The starting design is a 68-residue minibinder that lays two helices against the strands and nearby loops of its target, an (S)-ureidoglycine aminohydrolase cupin domain-containing protein from Kineococcus.

Target sequence: MSWYAGNADLDGADDGGWFFGRFMAGRVPALTSDEVEVKWARLAPGSRDDRWSGPEPQTSLVVLVSGSQRLVFREGEAHLCRPGDYVVWFPGDEHTWQSSETEETTTITVRWPSAVE

Starting binder sequence: DRFLDAEGVDRLFDSLERMPSPRARAIVVAVLLFALRIRRAADDDGDDAGGFSEDDRRRFARRLRRFL

Backbone model:
Amino acid sequence: MSWYAGNADLDGADDGGWFFGRFMAGRVPALTSDEVEVKWARLAPGSRDDRWSGPEPQTSLVVLVSGSQRLVFREGEAHLCRPGDYVVWFPGDEHTWQSSETEETTTITVRWPSAVE
Amino acid sequence: DRFLDAEGVDRLFDSLERMPSPRARAIVVAVLLFALRIRRAADDDGDDAGGFSEDDRRRFARRLRRFL
Repeated sequence: MSWYAGNADLDGADDGGWFFGRFMAGRVPALTSDEVEVKWARLAPGSRDDRWSGPEPQTSLVVLVSGSQRLVFREGEAHLCRPGDYVVWFPGDEHTWQSSETEETTTITVRWPSAVE
Repeated sequence: DRFLDAEGVDRLFDSLERMPSPRARAIVVAVLLFALRIRRAADDDGDDAGGFSEDDRRRFARRLRRFL
């Protein structure tokens, strides 16, 4: 069994920060999984996505490492403002989001499954 | 703000229980434990009545370990 060392910013660059999961099949075997995918995001001040995500089949967990992020769901919103704040959402939940206007925001996202049927 | 409400916690653990691979489950649990560790450090820096208590953190962590 081989080992692998990398950098999440570099490995996730082509996939919006997603660096581990099913989408890595055929590219980096060590970063490939059908069952879980992982994102490392460094968001510039003022970053946001005002488009609703659409329903997703995954359970998703985002953890704030630094900065801040607001996630807006159809039923309410979550404000991640301290390191370690997190939010979980479930299959079918849709969201939009915005990050801090004044500083870079860093998050880790895990969602499962990575391969959907 | 709060972590998950009681219903959300149950749904999270139900979802973790349905994962077919111990390895995939361990990755998610590791990320959750990381979040709790960072949050504890942030809470220790301030007087925050809304933060995790040590007892809450221990109970949550014990539940998480059942999936490892």

From helix 1, binder Leu12, Ser15 and Leu16 gather around target Trp112. In the following loop, binder Ser21 hydrogen-bonds to target Glu35. Helix 2 runs across a nonpolar surface that includes target Leu61, Val63, Ile108 and Val110. Farther along, binder Arg39 and Asp43 form salt bridges with target Asp85 and Arg82, respectively.

All structures and binding outcomes here are computed, and none has been measured. Each round makes changes to the template, meaning the best design so far.

## Round 1: positions 39 and 43

Q: What happens with R39F in binder helix 2 and D43E in the loop beyond it?

A: The variant is predicted to bind far worse. The original residues form salt bridges with target Asp85 and Arg82, while the variant has no reliable pose to inspect. Phenylalanine cannot replace arginine's charge, which is a plausible cause, but the two changes are not separated.

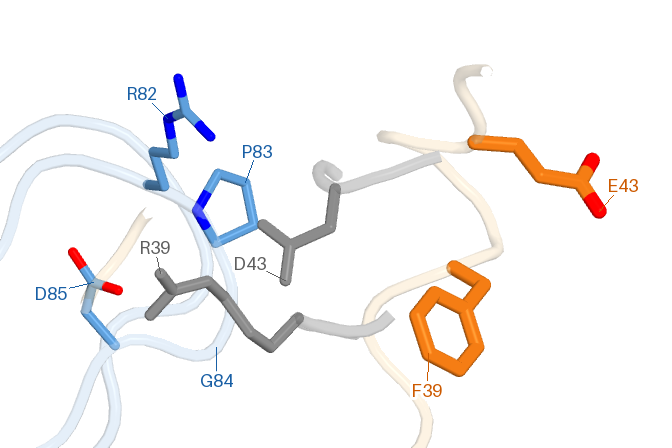
R39F and D43E, laid onto the earlier pose near target Arg82 and Asp85, with old side chains gray, new ones orange and target residues blue. Each close-up shows one of several predicted models, with close polar atoms joined by dashes; the text goes by what most predictions agree on, which may be fewer bonds.

## Round 2: position 42

Q: How does A42L, in helix 2, fare?

A: It ranks worse. Binder Ala42 only grazes target Pro83, and with leucine the complex cannot be modelled with confidence. No contacts are available to explain the decline, and the starting design remains the template.

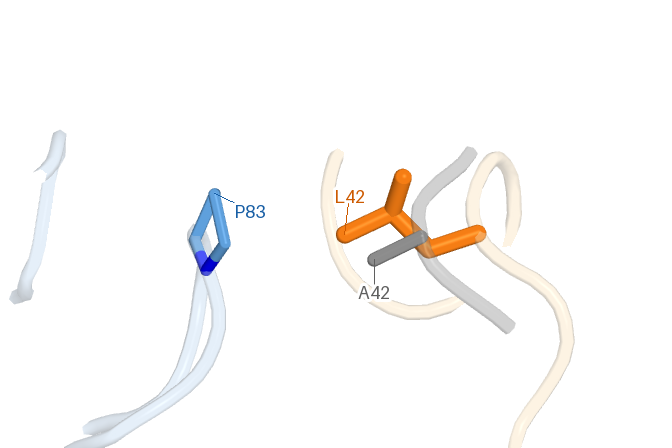
A42L beside target Pro83.

## Round 3: positions 1 and 16

Q: What follows from D1S at the N-terminus and L16I in helix 1?

A: The modelled interface improves, and both changes enter the template. Binder Asp1 has no lasting contact, whereas Ser1 brushes target Glu77, so removing a negative charge may ease the approach. Ile16 rests on target Trp112 as leucine does. Binder Phe34 also gains target Val65, while binder Phe3 leaves target Tyr86. Neither change can take sole credit.

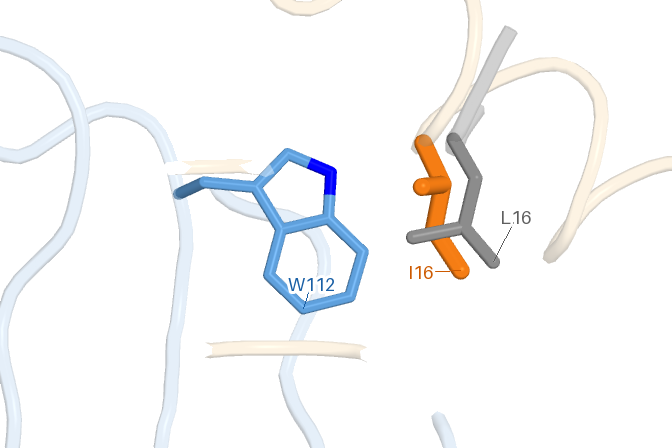
L16I beside target Trp112.

## Round 4: positions 3 and 38

Q: Where do F3A, in the N-terminal loop, and I38L, in helix 2, leave the design?

A: It ranks about the same, so neither is kept. Binder position 3 has no stable contact with either side chain. Leu38 retains isoleucine's contacts with target Pro83 and Gly84 and adds Val65, without an evident benefit for the pair.

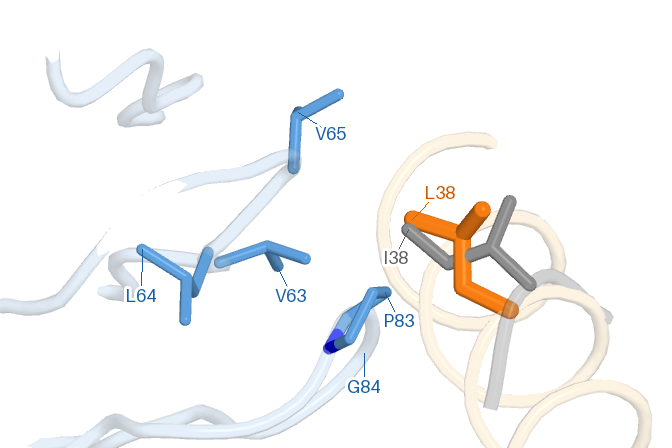
I38L among target Val65, Pro83 and Gly84.

## Round 5: positions 4 and 34

Q: What is the effect of L4M near the N-terminus with F34W in helix 2?

A: The pair is predicted to impair binding. Binder Met4 keeps target Val88 but loses Tyr86, which binder Phe52 now contacts. Trp34 meets the same target residues as phenylalanine: Val63, Val65 and Ile108. Elsewhere, binder Ser21 loses a hydrogen bond to target Glu35, and binder Val31 leaves target Ile108. The larger ring may shift the helix, though methionine could also be responsible.

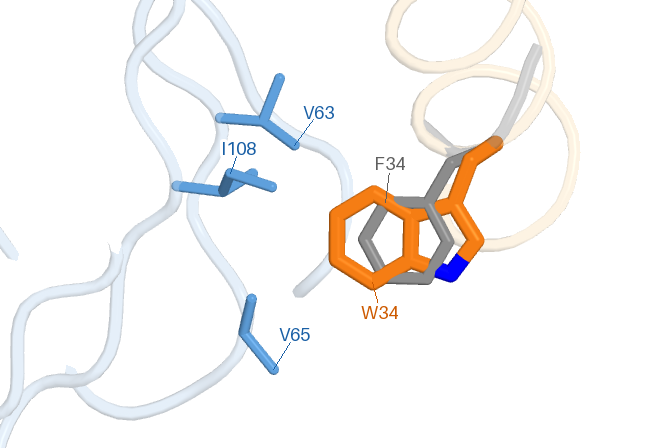
F34W against target Val63, Val65 and Ile108.

## Round 6: positions 47 and 49

Q: What do D47F and A49Y do in the loop after helix 2?

A: Predicted binding is essentially unchanged. Binder Asp47 and Ala49 lightly touch target Arg82, and neither aromatic replacement finds a lasting partner. Large nonpolar surfaces presumably offer little when they have nothing to rest against.

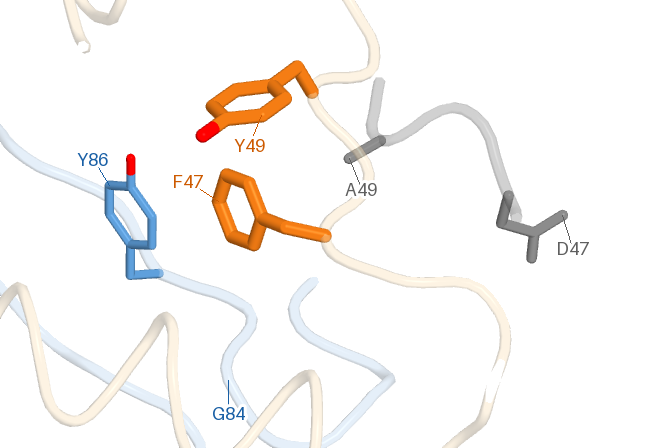
D47F and A49Y with target Gly84 and Tyr86, the old binder laid onto the new pose.

## Round 7: positions 39 and 49

Q: How does the design respond to R39T in helix 2 and A49H in the following loop?

A: The modelled interface deteriorates. Binder Arg39 pairs with target Asp85, despite lying near the positive target Arg82. Short, neutral threonine loses that salt bridge and only skims target Pro83 and Gly84. Binder His49 now lies against target Arg82, but this apparently does not compensate.

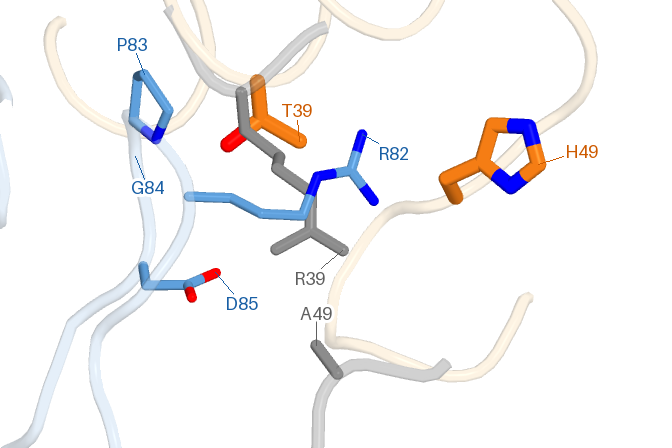
R39T and A49H near target Arg82, Pro83, Gly84 and Asp85.

## Round 8: position 39

Q: What does R39L do by itself?

A: It is expected to hurt binding. Binder Leu39 still covers target Gly84 and removes the like-charge pairing with Arg82, but it cannot form a salt bridge with Asp85. Binder Leu4 also loses target Tyr86. This single change, alongside rounds 1 and 7, suggests that arginine's charge and reach outweigh any repulsion.

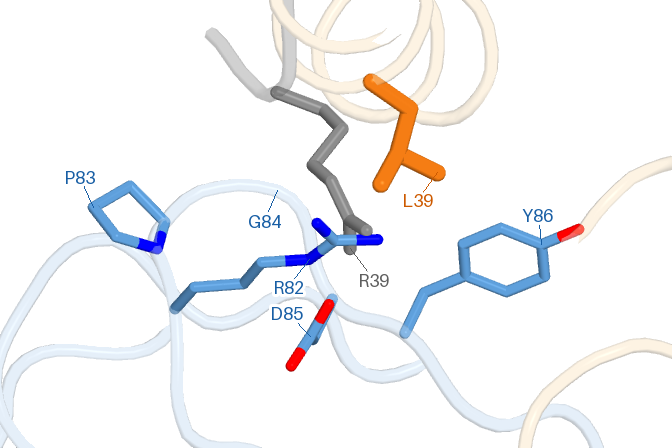
R39L near target Arg82, Gly84 and Asp85.

## Round 9: positions 1 and 3

Q: What comes of S1R and F3N in the N-terminal loop?

A: The ranking hardly moves. Binder Arg1 brushes target Glu77 and Ala78 without forming a salt bridge, and Asn3 makes a faint new contact with target Tyr86. Binder Val31 loses target Ile108. Such glancing contacts suggest that this end tolerates varied side chains.

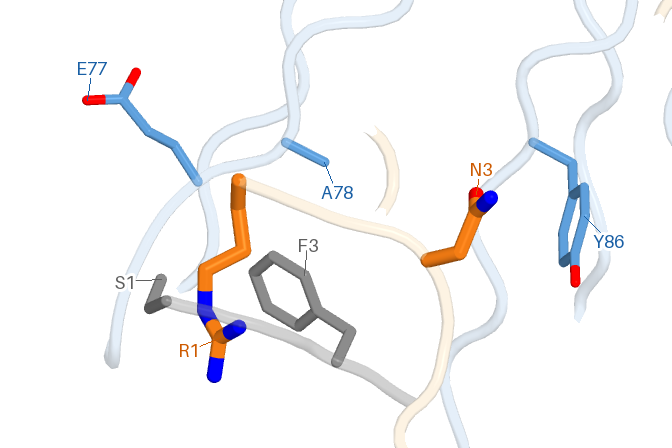
S1R and F3N near target Glu77, Ala78 and Tyr86, the old binder laid onto the new pose.

## Round 10: positions 3 and 31

Q: How do F3Y near the N-terminus and V31I in helix 2 compare with the template?

A: The variant is predicted to bind about as well. Binder Tyr3, like phenylalanine, finds no steady partner. Ile31 keeps target Ile108 and Val110 but trades Leu61 for Val38, while binder Leu4 loses target Tyr86. The nonpolar patch seems to accept either branched side chain at 31.

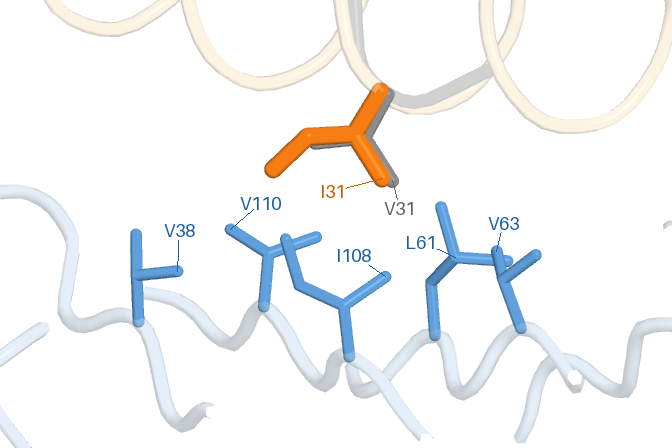
V31I among target Val38, Leu61, Ile108 and Val110.

## Round 11: positions 3 and 20

Q: What happens when F3S accompanies P20K, in the loop between helices 1 and 2?

A: The modelled interface is neither better nor worse. Binder position 3 again makes no lasting contact. Pro20 leans on target Glu35, whereas Lys20 bonds to it through the backbone, using an NH that proline lacks. Binder Ser21 loses a hydrogen bond to that glutamate, so the effects may cancel.

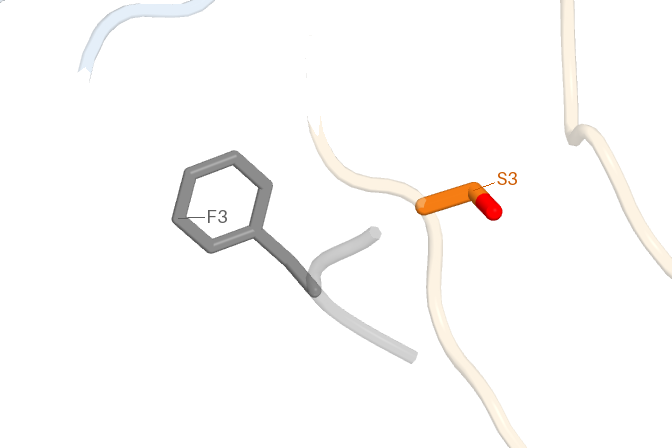
F3S, with the old binder laid onto the new pose and no target residue close enough to draw.

## Round 12: positions 19 and 38

Q: What is the result of M19L, just after helix 1, together with I38L?

A: This design is predicted to bind better and becomes the template. Binder Leu19 keeps methionine's contact with target Trp112 and adds Glu35 and Val36. Leu38 sits on target Pro83 and Gly84 as isoleucine does, and binder Asp43 loses its salt bridge with target Arg82. Round 4 hints that Leu19's wider packing matters more, but M19L is never tested alone.

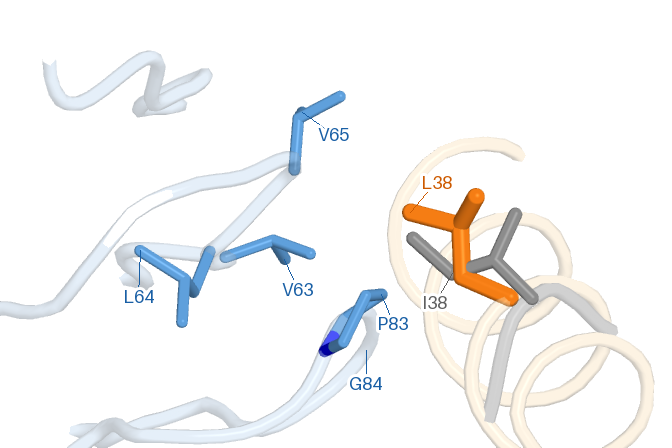
I38L near target Val65, Pro83 and Gly84.

## Round 13: position 42

Q: How does A42L fare on this template?

A: It makes no appreciable difference to the ranking and is not kept. Binder Leu42 rests against target Pro83, which alanine only grazes. The same change ranks worse in round 2, so its effect seems to depend on the rest of the binder.

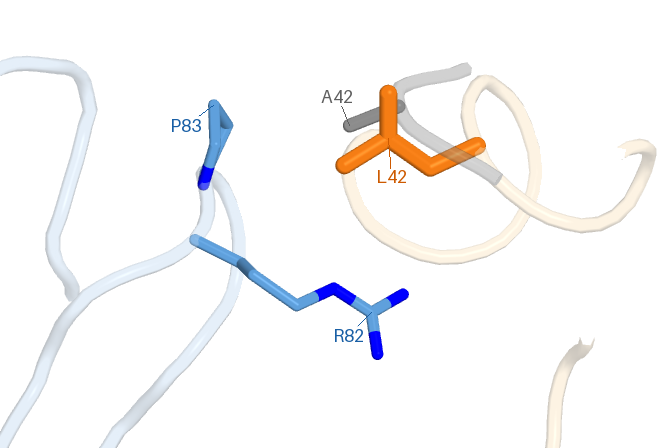
A42L near target Arg82 and Pro83.

## Round 14: positions 11 and 32

Q: What do R11Y in helix 1 and L32F in helix 2 bring?

A: Together they are expected to hurt binding. Binder Tyr11 lies on target Phe90 as arginine does, and Phe32 extends beyond target Leu61 to Tyr86 and Val88. Binder Asp43 regains its salt bridge with target Arg82, but binder Ser15 no longer packs against target Trp112. The added bulk may unsettle helix 1, though either change could be responsible.

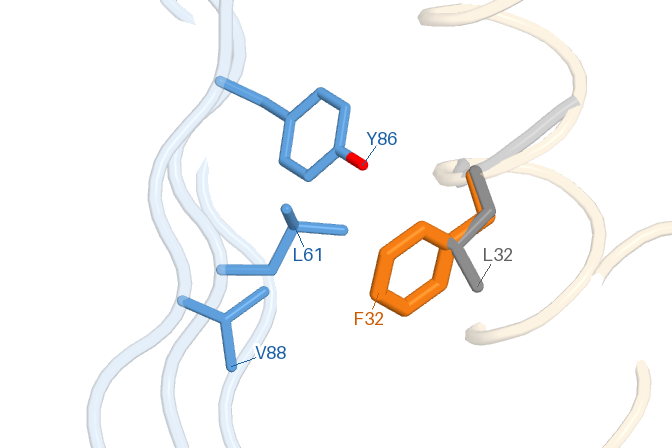
L32F among target Leu61, Tyr86 and Val88.

## Round 15: positions 3 and 4

Q: What about F3L with L4I in the N-terminal loop?

A: The variant ranks level with the template. Here binder Phe3 contacts target Tyr86 and Val87, and leucine does the same. Ile4 keeps a light touch on target Val88 but loses Tyr86. Binder Arg39 also loses its salt bridge with target Asp85, a caution that this bond alone may not explain arginine's value.

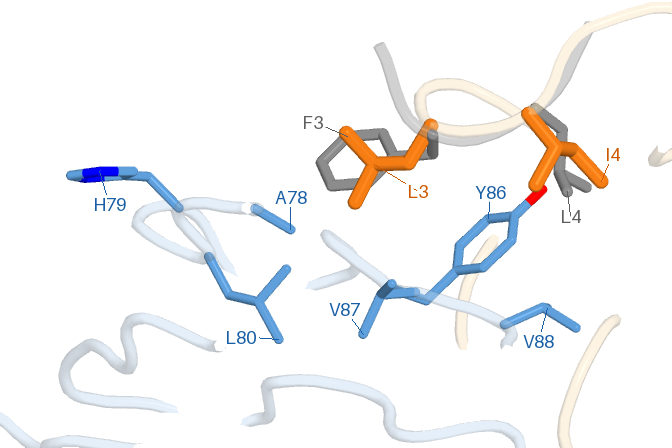
F3L and L4I near target Tyr86, Val87 and Val88.

## Round 16: position 21

Q: What does S21F do in the loop leading into helix 2?

A: The modelled interface deteriorates sharply. Binder Phe21 keeps the backbone hydrogen bond to target Glu35, but replaces serine's hydrogen-bonding hydroxyl with a nonpolar ring against the glutamate. Round 11 tolerates losing a Ser21 bond, so placing bulk beside this charge probably adds to the cost.

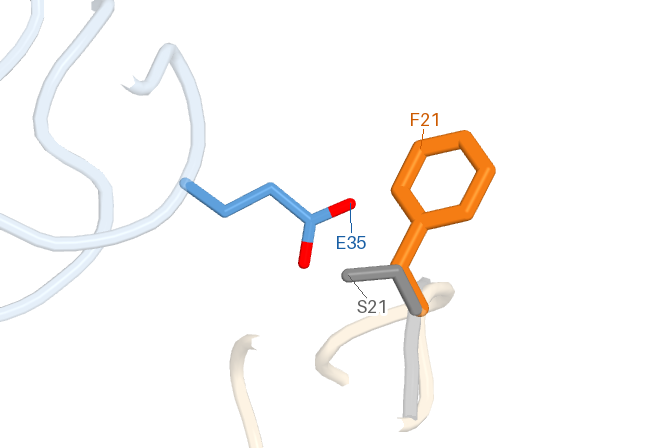
S21F beside target Glu35.

## Round 17: position 52

Q: How does F52M, in the loop before helix 3, perform?

A: It is predicted to improve binding and joins the template. At binder position 52, both phenylalanine and methionine make only slight contact with target Tyr86, so the contacts do not explain the gain. A more flexible side chain might help the loop settle.

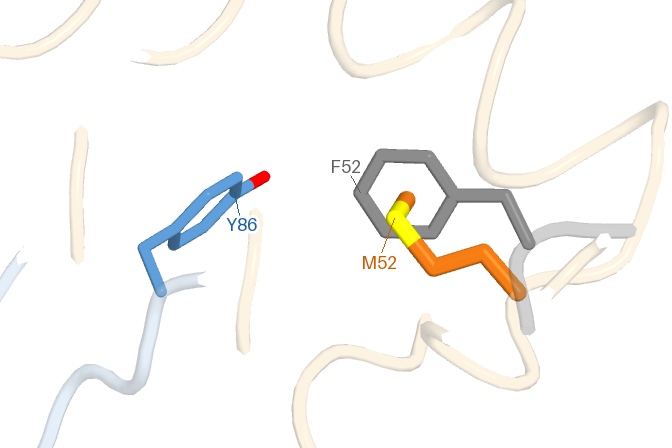
F52M near target Tyr86.

## Round 18: position 12

Q: What follows from L12I in helix 1?

A: The variant is predicted to bind worse. Binder Leu12 spans target Val88, Phe90 and Trp112, whereas isoleucine reaches only Val88. Binder Arg2 gains a salt bridge with target Asp85, and binder Phe60 leaves target Tyr86. Isoleucine branches closer to the backbone, a shape that seems less able to reach both aromatic rings.

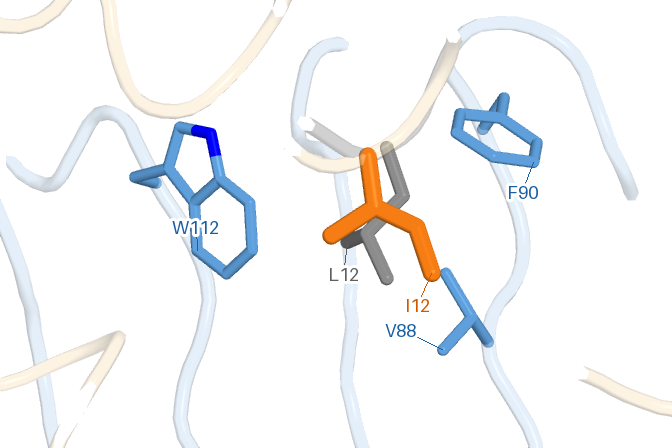
L12I beside target Val88, Phe90 and Trp112.

## What the target wants

The best design comes from round 17. It carries D1S, L16I, M19L, I38L and F52M, and ranks far better than the start, with a confidently predicted interface.

Final binder sequence: SRFLDAEGVDRLFDSIERLPSPRARAIVVAVLLFALRLRRAADDDGDDAGGMSEDDRRRFARRLRRFL

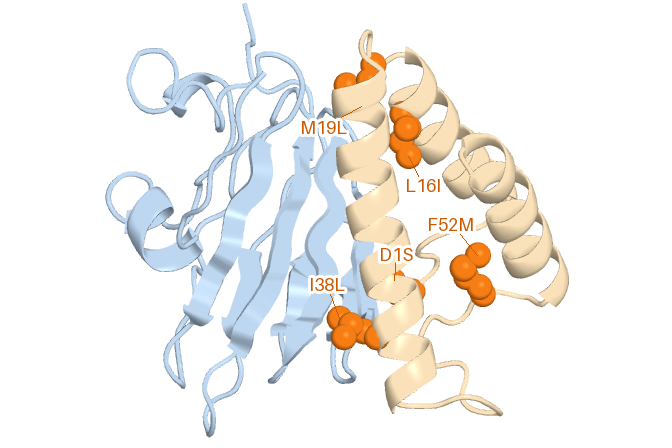
The whole final complex, with the target pale blue, the binder pale orange and side chains that differ from the start as orange spheres.

The predictions favor aliphatic side chains around target Trp112, supplied by binder Leu12, Ile16, Leu19 and Val28, with Ser15 hydrogen-bonding to target Thr59 and Trp112. At position 12, leucine is preferred to isoleucine. Along helix 2, binder Val31, Leu32, Phe34, Ala35 and Leu38 cover the nonpolar strands, and isoleucine appears acceptable at 31.

Polar groups frame this core. The models favor small, hydrogen-bonding serine at binder position 21 for target Glu35, and arginine at 39 for target Asp85. Methionine is preferred to phenylalanine at 52, for unclear reasons, while position 3 tolerates many side chains.

The predictions argue against a bulky ring at 21, neutral replacements at 39 and, less certainly because they come in paired changes, larger rings at 32 and 34. Extra bulk at 42, 47 or 49 brings no predicted gain.